# Recognizing a bacterial tRNA-specific adenosine deaminase with a minibinder

A phenylalanine sits in a loop just beyond the first helix of this bacterial tRNA-specific adenosine deaminase, offering its ring as a landmark for a 79-residue minibinder. All structures and binding changes described here come from computation, and none is measured.

Target: MSDNVVSPVDLIEQATAQFAGRPSWDDYFMATAMLLSTRSACDRLHVGCVIVSGGDRKNRIIAAGYNGYLPGTPHVSRVRDGHEQATVHAEQNAIADAARRGASVEGCVAYVTHFPCINCAKILASSGIAEIRYRADYHNDPLVEPLLTDAGVRVTKLA

Starting binder: HRKMSKETARRLFDFLKEQYEANRDNPQLSGIIGTLMYLVAALAAQDDDDDDDLAAELAAITDELENERYERFYGRYYQ

Computed backbone of the complex, before any changes:
Amino acid sequence: MSDNVVSPVDLIEQATAQFAGRPSWDDYFMATAMLLSTRSACDRLHVGCVIVSGGDRKNRIIAAGYNGYLPGTPHVSRVRDGHEQATVHAEQNAIADAARRGASVEGCVAYVTHFPCINCAKILASSGIAEIRYRADYHNDPLVEPLLTDAGVRVTKLA
Amino acid sequence: HRKMSKETARRLFDFLKEQYEANRDNPQLSGIIGTLMYLVAALAAQDDDDDDDLAAELAAITDELENERYERFYGRYYQ
Repeated sequence: MSDNVVSPVDLIEQATAQFAGRPSWDDYFMATAMLLSTRSACDRLHVGCVIVSGGDRKNRIIAAGYNGYLPGTPHVSRVRDGHEQATVHAEQNAIADAARRGASVEGCVAYVTHFPCINCAKILASSGIAEIRYRADYHNDPLVEPLLTDAGVRVTKLA
Repeated sequence: HRKMSKETARRLFDFLKEQYEANRDNPQLSGIIGTLMYLVAALAAQDDDDDDDLAAELAAITDELENERYERFYGRYYQ
């Protein structure tokens, strides 16, 4: 094995050159969310979210986000009652991205690297997201799933 | 569809895991490597033959490394 430092692009090329088959849509969009999370400048949590269309033109990326500080603000953590306050969550940034673009997320699927907090779950449901697909558990608030079920929003953990 | 062979999947995953360990103090790079490991495990699971043990093993290792990365970089308070 070489001791040389390999750039991220070279590493991706080396790995994907050995791939056979293609990822399912779920794996593709979750991997996309995972890559988005690596853009996070947060000192603490790296989360990614990609919002994907359904219906006639299904499997199109509509919006995306990762957790980060508000644009133009200092990257300074501000904790209150055990929770980070200075960063915007990936789910919130993805919805905000759609809003700034004038794009509807009605009926879309949100792929998120981590289980959403109650506030993000409410915002995703209120925006018209039909389903949330997530990979990792993260202090799962037991109110999220019943609340989303009442709202007609599916929550699915991907394997 | 062509499928990734079990031998290739294990060899590639082991290489990626080694790269992950070598770069564990870099949250961005280790995150990228972890994403590649996730995809290798996912491709290994597409074999509709009877080798469920490999894909499950690779997925479990990937999950364990993600938990380790969480503990290293995310500290004691919530997002």

The landmark is the target's Phe19. The binder's first two helices cover it and the neighboring nonpolar surface, while the third helix and tail reach a more polar region around the target's Arg44, His89 and Tyr138. Each trial alters the template, meaning the best design so far. Replaced residues always belong to the binder, and the partners they touch belong to the target.

## Trial 1: Met4 to Phe, Leu12 to Val

Met4 rests on Phe19, and Leu12, in the first helix, lies against Ala15, Gln18 and Phe19. The variant is predicted to bind far worse, with no dependable placement on the target. Valine's shorter reach or phenylalanine's rigid bulk may spoil the fit around Phe19.

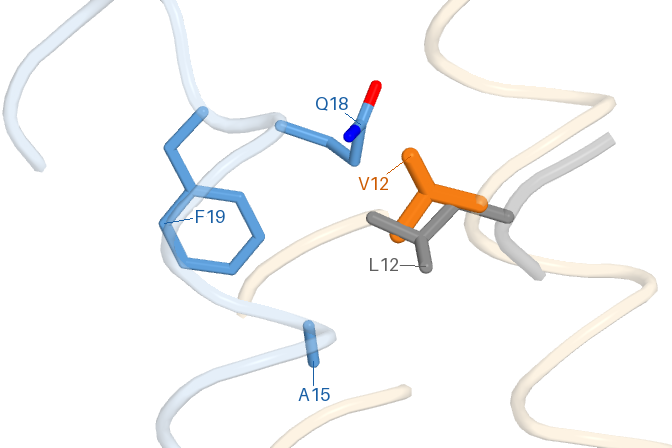
Leu12 to Val near Ala15, Gln18 and Phe19, with the old side chain gray, the new one orange and target residues blue. These views use one predicted model apiece and draw its polar contacts as dashes; some don't hold up in repeat predictions, and the text doesn't count them.

## Trial 2: Arg76 to Asp, Tyr78 to Leu

In the tail, Arg76 has no lasting partner, while Tyr78 contacts His83 and hydrogen-bonds to His139 and the backbone of Gly82 and Glu84. Computed binding is essentially unchanged, and the template stays. Asp76 is also unengaged, Leu78 only grazes Tyr138 and His139, and neighboring tail contacts disappear. Tyr78's interactions appear dispensable here.

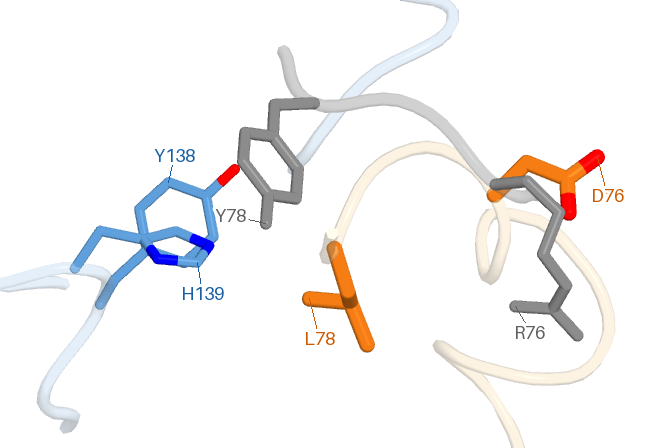
Tyr78 to Leu and Arg76 to Asp near Tyr138 and His139, with the old binder overlaid on the new pose.

## Trial 3: Leu12 to Met, Tyr78 to Phe

Leu12 adjoins Phe19, and Tyr78 lies by His83 and His139. Computed binding goes down sharply, and the binder's position becomes uncertain. Since position 78 has just tolerated leucine, suspicion falls on methionine, whose unbranched chain may fill Leu12's space poorly.

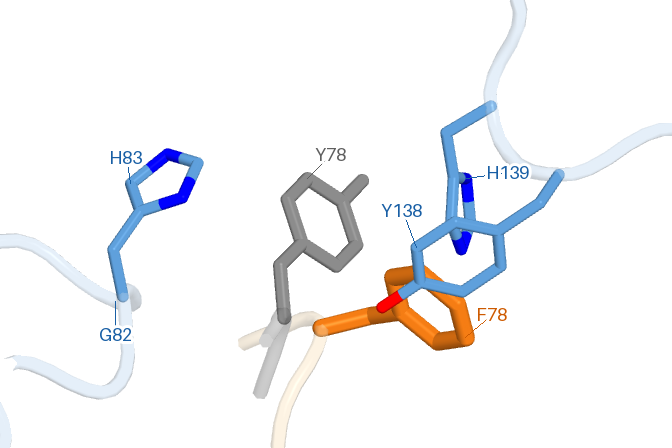
Tyr78 to Phe near Gly82, His83, Tyr138 and His139, with the variant overlaid on the earlier pose.

## Trial 4: Glu18 to Met, Tyr38 to Trp

Glu18 makes no steady contact. Tyr38, in the second helix, hydrogen-bonds to Asp27 and leans on Met30, Met34 and Arg135. The pair is expected to hurt. Met18 finds no partner, and Trp38 adds contact with Ala31 but loses the hydrogen bond, while the tail sheds some contacts. Extra ring surface may not repay the loss of a well-placed hydroxyl.

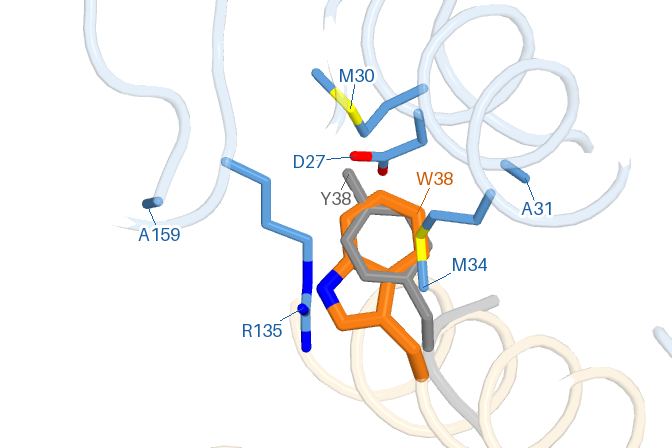
Tyr38 to Trp among Asp27, Met30, Ala31, Met34 and Arg135.

## Trial 5: Leu29 to Lys, Leu36 to Phe

Along the second helix, Leu29 covers Pro8, and Leu36 nestles among Leu11, Ile12 and Ala15. These replacements are predicted to destabilize the complex severely, leaving no trustworthy arrangement. A charge on a nonpolar patch and a ring crowded into a leucine's space are both plausible causes.

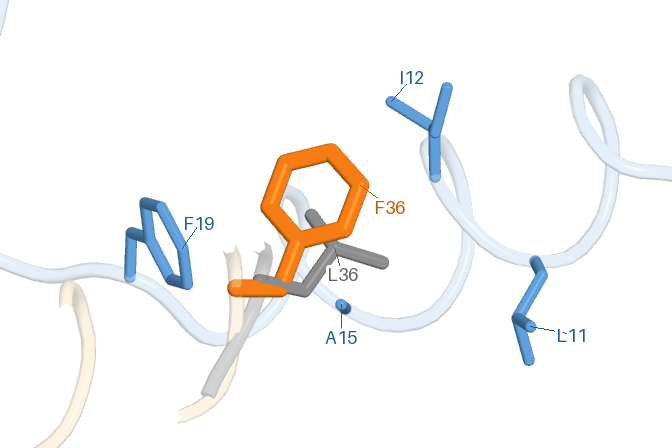
Leu36 to Phe near Leu11, Ile12, Ala15 and Phe19, with the variant overlaid on the earlier pose.

## Trial 6: Tyr70 to Glu, Tyr74 to Phe

On the third helix, Tyr70 touches Leu45, and Tyr74 spans Arg44, Leu45 and His46. This variant is predicted to bind better and becomes the template. Glu70 keeps Leu45 and adds a hydrogen bond to His114, while Phe74 retains its partners without a hydroxyl. The new bond is a likely contributor, though the two effects cannot be separated.

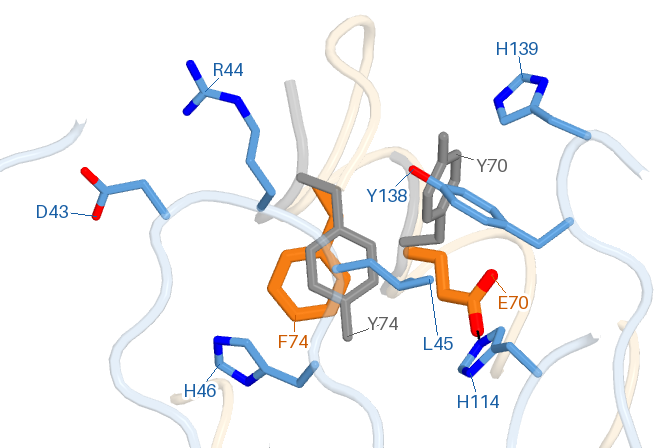
Tyr74 to Phe and Tyr70 to Glu beside Arg44, Leu45, His46 and His114.

## Trial 7: Glu66 to Ile, Gln79 to Arg

Glu66, in the third helix, only brushes Arg135. The terminal Gln79 hydrogen-bonds to Asn67 and His89, with a backbone bond to Tyr138. Computed binding goes up, and both replacements are carried forward. Ile66 settles against Arg135. Arg79 contacts Leu45, Val47, His89 and Tyr138, forms a salt bridge with Glu91 and hydrogen-bonds to the Phe115 backbone. Its length and positive charge seem well matched to this recess, although Ile66 may share the credit.

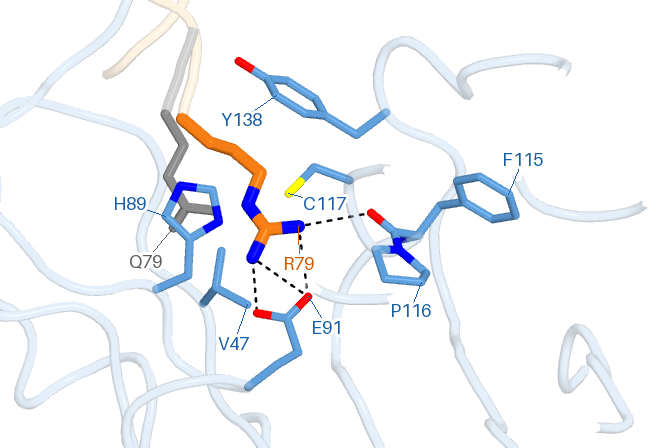
Gln79 to Arg among Val47, His89, Glu91, Phe115 and Tyr138.

## Trial 8: Leu16 to Phe, Ile66 to Arg

Leu16, in the first helix, skims Leu11 and Ala15, and Ile66 rests on Arg135. The variant is predicted to bind more weakly. Phe16 makes firmer contact, but the binder's Leu12 loses Ala15 and its Phe15 loses Leu11. Arg66 reaches Ala136 yet brings its positive charge close to Arg135. Both crowding and repulsion could contribute.

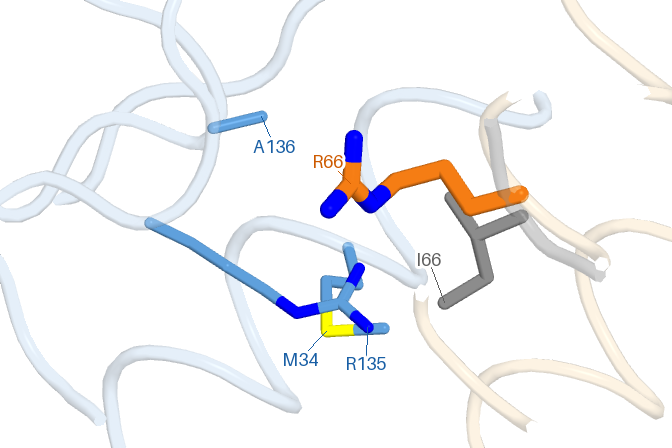
Ile66 to Arg near Met34, Arg135 and Ala136.

## Trial 9: Leu29 to Phe, Ala42 to Pro

Leu29 meets Pro8, and Ala42, further along the same helix, meets Asp27. The replacements are expected to hurt greatly, and no reliable complex emerges. Proline lacks the backbone hydrogen that a helix needs, so it may distort this central element, with Phe29 possibly adding to the cost.

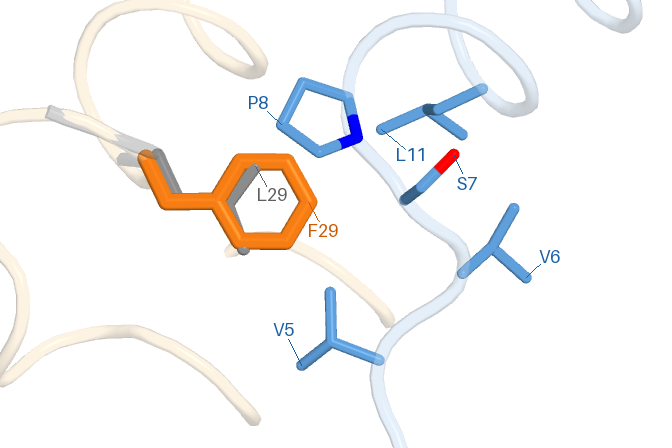
Leu29 to Phe near Val5, Val6, Ser7, Pro8 and Leu11.

## Trial 10: Phe73 to His, Tyr77 to Leu

Phe73, late in the third helix, has no steady partner. Tyr77 lies on Arg44 and makes a backbone hydrogen bond to Tyr138. The pair is predicted to stabilize the complex and joins the template. His73 lightly touches Asp43, Leu77 keeps the tyrosine's interactions, and the binder's Arg79 loses Leu45. These contacts do not readily explain the gain.

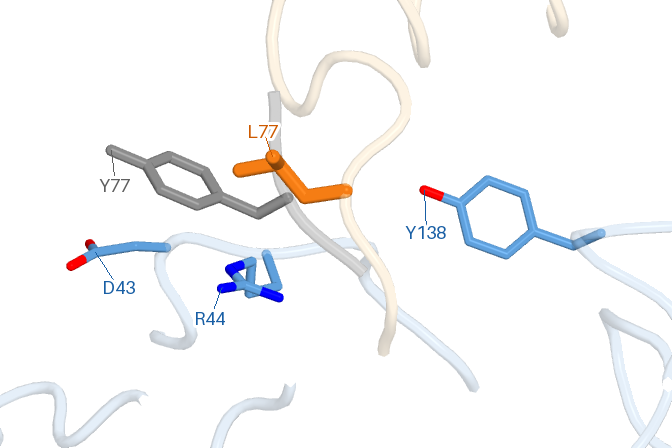
Tyr77 to Leu near Asp43, Arg44 and Tyr138.

## Trial 11: Leu12 to Lys, Ile66 to Val

Leu12 sits against Ala15, Gln18 and Phe19, and Ile66 against Arg135. The variant is predicted to bind far more weakly and cannot be placed with assurance. Valine trims position 66 only modestly, whereas lysine brings charge to a largely nonpolar contact. The similar losses with Val12 and Met12 suggest a need for leucine's shape, though none is tested alone.

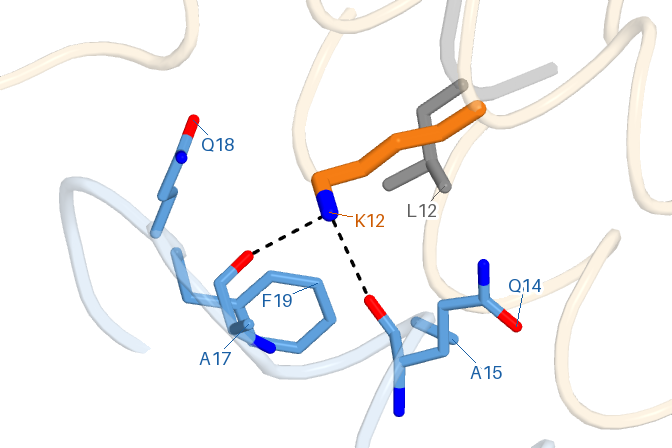
Leu12 to Lys near Gln14, Ala15, Gln18 and Phe19.

## Trial 12: Leu29 to Phe, Glu70 to Gln

Leu29 covers Pro8, while Glu70 touches Leu45 and hydrogen-bonds to His114. Computed binding goes down. Phe29 spreads onto Ser7 and Leu11, and Gln70 trades His114 for the His46 backbone. The binder's Val40 also loses Phe19, and its Phe74 loses Leu45. The ring may shift the binder, or the neutral amide may suit His114 less well.

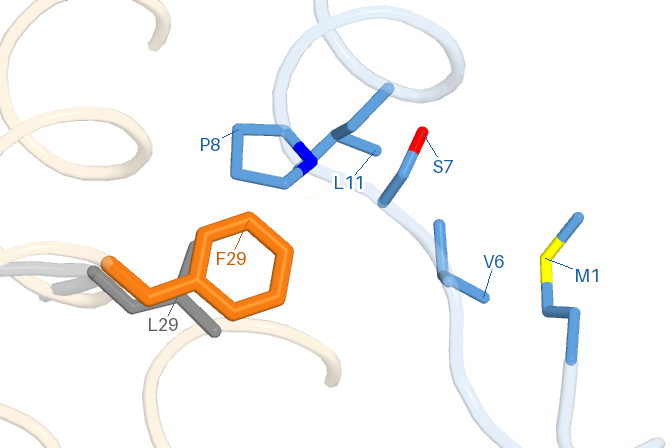
Leu29 to Phe beside Ser7, Pro8 and Leu11.

## Trial 13: Tyr78 to Phe, Arg79 to His

Tyr78 now contacts Gly82, His83 and His139, with a backbone bond to Arg44, and Arg79 pairs with Glu91. The variant is predicted to bind worse. Phe78 lies against Tyr138 and His139, His79 holds no lasting contact, and the binder's Arg76 and Leu77 lose backbone hydrogen bonds. Histidine, shorter and mostly neutral, probably cannot anchor the tail as arginine does.

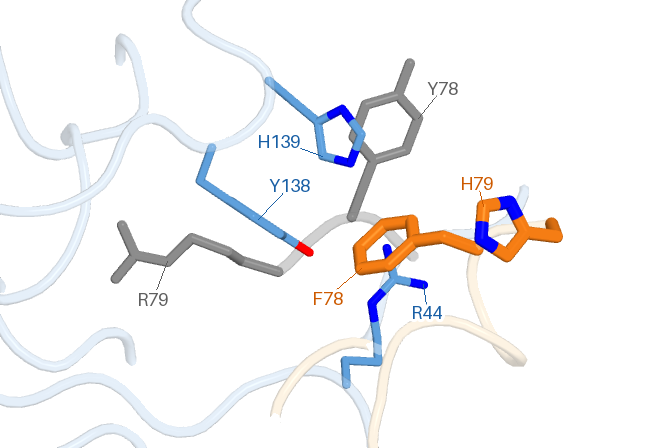
Arg79 to His and Tyr78 to Phe near Arg44, Tyr138 and His139, with the old binder overlaid on the new pose.

## Trial 14: Phe15 to Tyr, Glu70 to Trp

Phe15, in the first helix, presses on Leu11, and Glu70 engages Leu45 and His114. The pair is predicted to destabilize the complex greatly. Tyr15 only grazes Leu11 and Gln14, and Trp70 keeps Leu45 alone. The binder's Ile66 leaves Arg135, and its Met4 loses a backbone bond to Ala20. The larger rings may unsettle both ends of the interface.

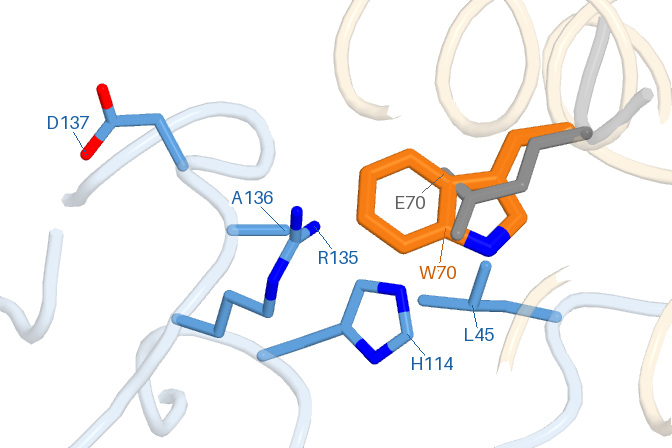
Glu70 to Trp near Leu45, His114 and Arg135.

## Trial 15: Gln46 to Arg, Gly75 to Asp

Gln46, in the second helix, hydrogen-bonds to the Arg22 backbone, and Gly75, in the tail, brushes Tyr138. The change is expected to hurt. Asp75 gains a salt bridge with Arg44 and a backbone bond to Asp43, but Arg46 scarcely reaches Arg22, and the binder's Met4 loses its bond to Ala20. The lost bonds, or glycine's lost flexibility, may outweigh the new charge pair.

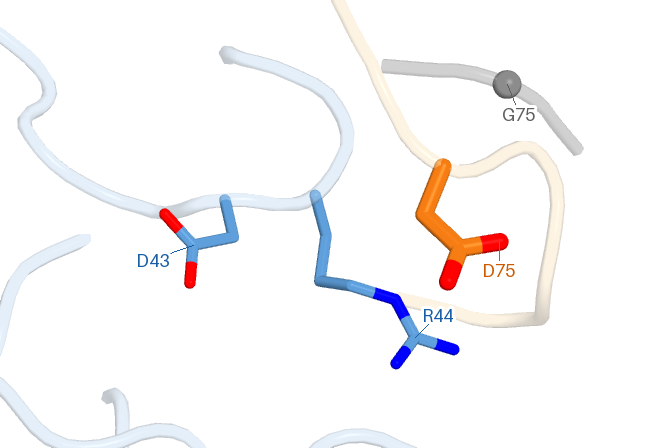
Gly75 to Asp beside Asp43 and Arg44, with the old binder overlaid on the new pose.

## Trial 16: Lys3 to Trp, Met4 to Leu

In the opening loop, Lys3 skims Ala20, while Met4 rests on Phe19 and bonds backbone to backbone with Ala20. Computed binding goes down steeply. Neither new residue holds a contact, and the binder's Arg2 loses its backbone bond to Gly21. Together with the Phe4 variant, this suggests that methionine's flexible chain helps seat the loop, although Trp3 could also dislodge it.

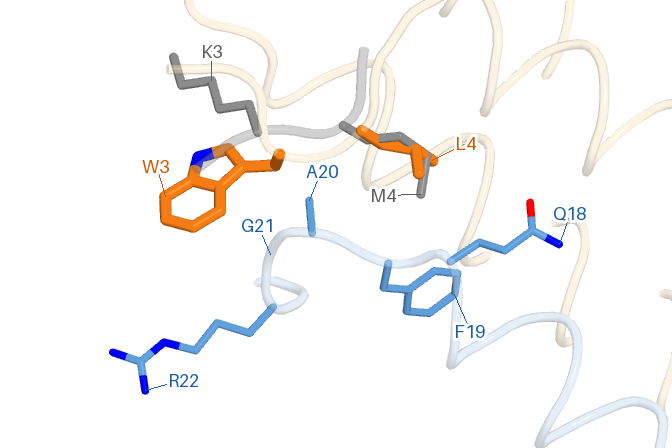
Met4 to Leu and Lys3 to Trp near Phe19, Ala20 and Gly21.

## Trial 17: Arg2 to Tyr, Gly31 to Val

Arg2 shares a backbone hydrogen bond with Gly21, and Gly31, in the second helix, lies just within reach of Thr38. The variant is predicted to bind much worse. Val31 contacts Thr38, but Tyr2 only brushes Ala20 and Gly21, and the binder's Met4 loses its bond to Ala20. The loop apparently loosens, through either tyrosine itself or valine wedging against the target.

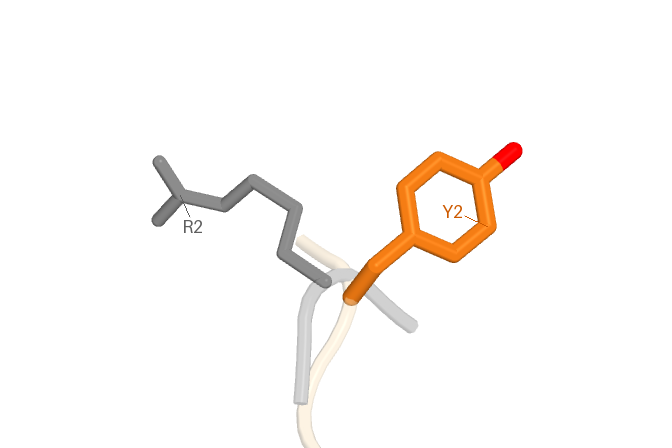
Arg2 to Tyr, with no target residue near enough to be drawn.

## Trial 18: Thr8 to Gln, Leu29 to Phe

Thr8, in the first helix, grazes Gln18, and Leu29 sits on Pro8. The pair is predicted to destabilize the complex. Gln8 has no steady partner, Phe29 adds Leu11, and the binder's Leu43 and Arg79 gain Gly21 and Leu45, respectively. The added contacts leave the decline unexplained, but its recurrence with Phe29 suggests a poorly fitting ring.

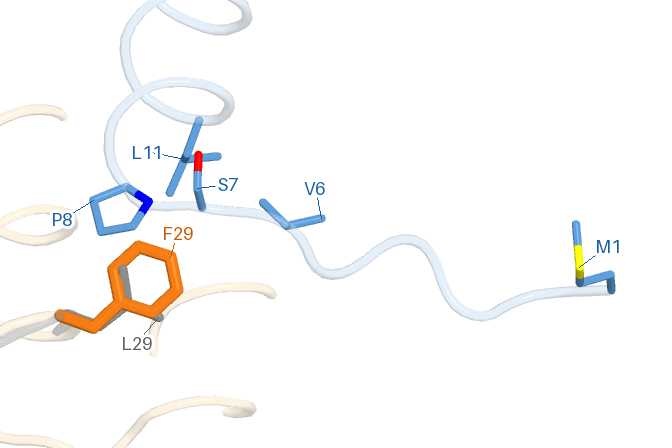
Leu29 to Phe near Val6, Pro8 and Leu11.

## Trial 19: Lys3 to Gln, Leu29 to Glu

Lys3 lightly touches Ala20, and Leu29 covers Pro8. This variant is predicted to bind more weakly. Gln3 behaves much like lysine, while Glu29 only skims Val5 and Pro8. A carboxylate probably makes a poor cover for this nonpolar spot.

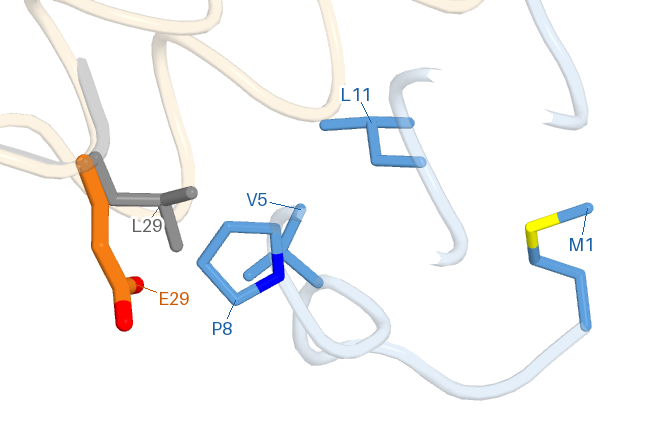
Leu29 to Glu near Val5, Pro8 and Leu11.

## What the target wants from a binder

The best design is the template from trial 10, carrying Ile66, Glu70, His73, Phe74, Leu77 and Arg79. It is predicted to bind far better than the start, with a confidently modelled interface.

Final binder: HRKMSKETARRLFDFLKEQYEANRDNPQLSGIIGTLMYLVAALAAQDDDDDDDLAAELAAITDELINEREERHFGRLYR

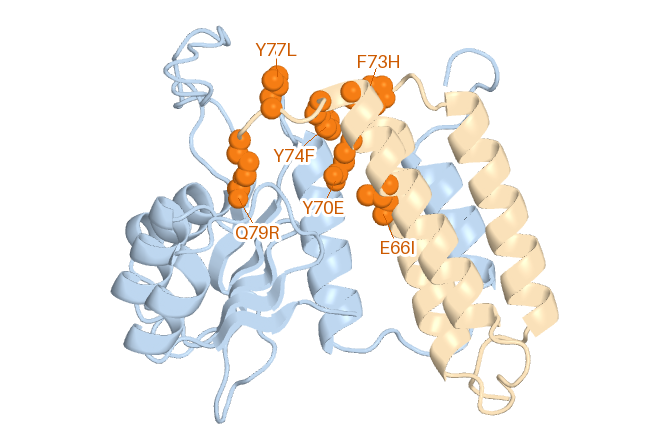
The final complex, with the target pale blue, the binder pale orange and side chains that differ from the start as orange spheres.

Because replacements come in pairs, individual preferences remain inferences. On the nonpolar face from the target's Pro8 to Phe19, the predictions favor keeping the binder's Met4, Leu12, Phe15, Leu29 and Leu36. The binder's Ile32, Leu39 and Leu43, never varied, extend this hydrophobic surface. Hydrogen bonds from the binder's opening loop, Tyr38 and Gln46 also appear worth preserving.

On the polar side, the predictions favor the binder's Arg79 reaching the target's Glu91, Glu70 bonding to His114, and Ile66 lying along Arg135. Nonpolar side chains at binder positions 74 and 77 suit the surface around the target's Arg44, while position 78 seems more forgiving.

The predictions argue against charges at binder positions 12 and 29, positive charge beside the target's Arg135, proline in the second helix, and larger rings at positions that already fit. They favor matched shape and well-placed polar groups over simply adding contacts.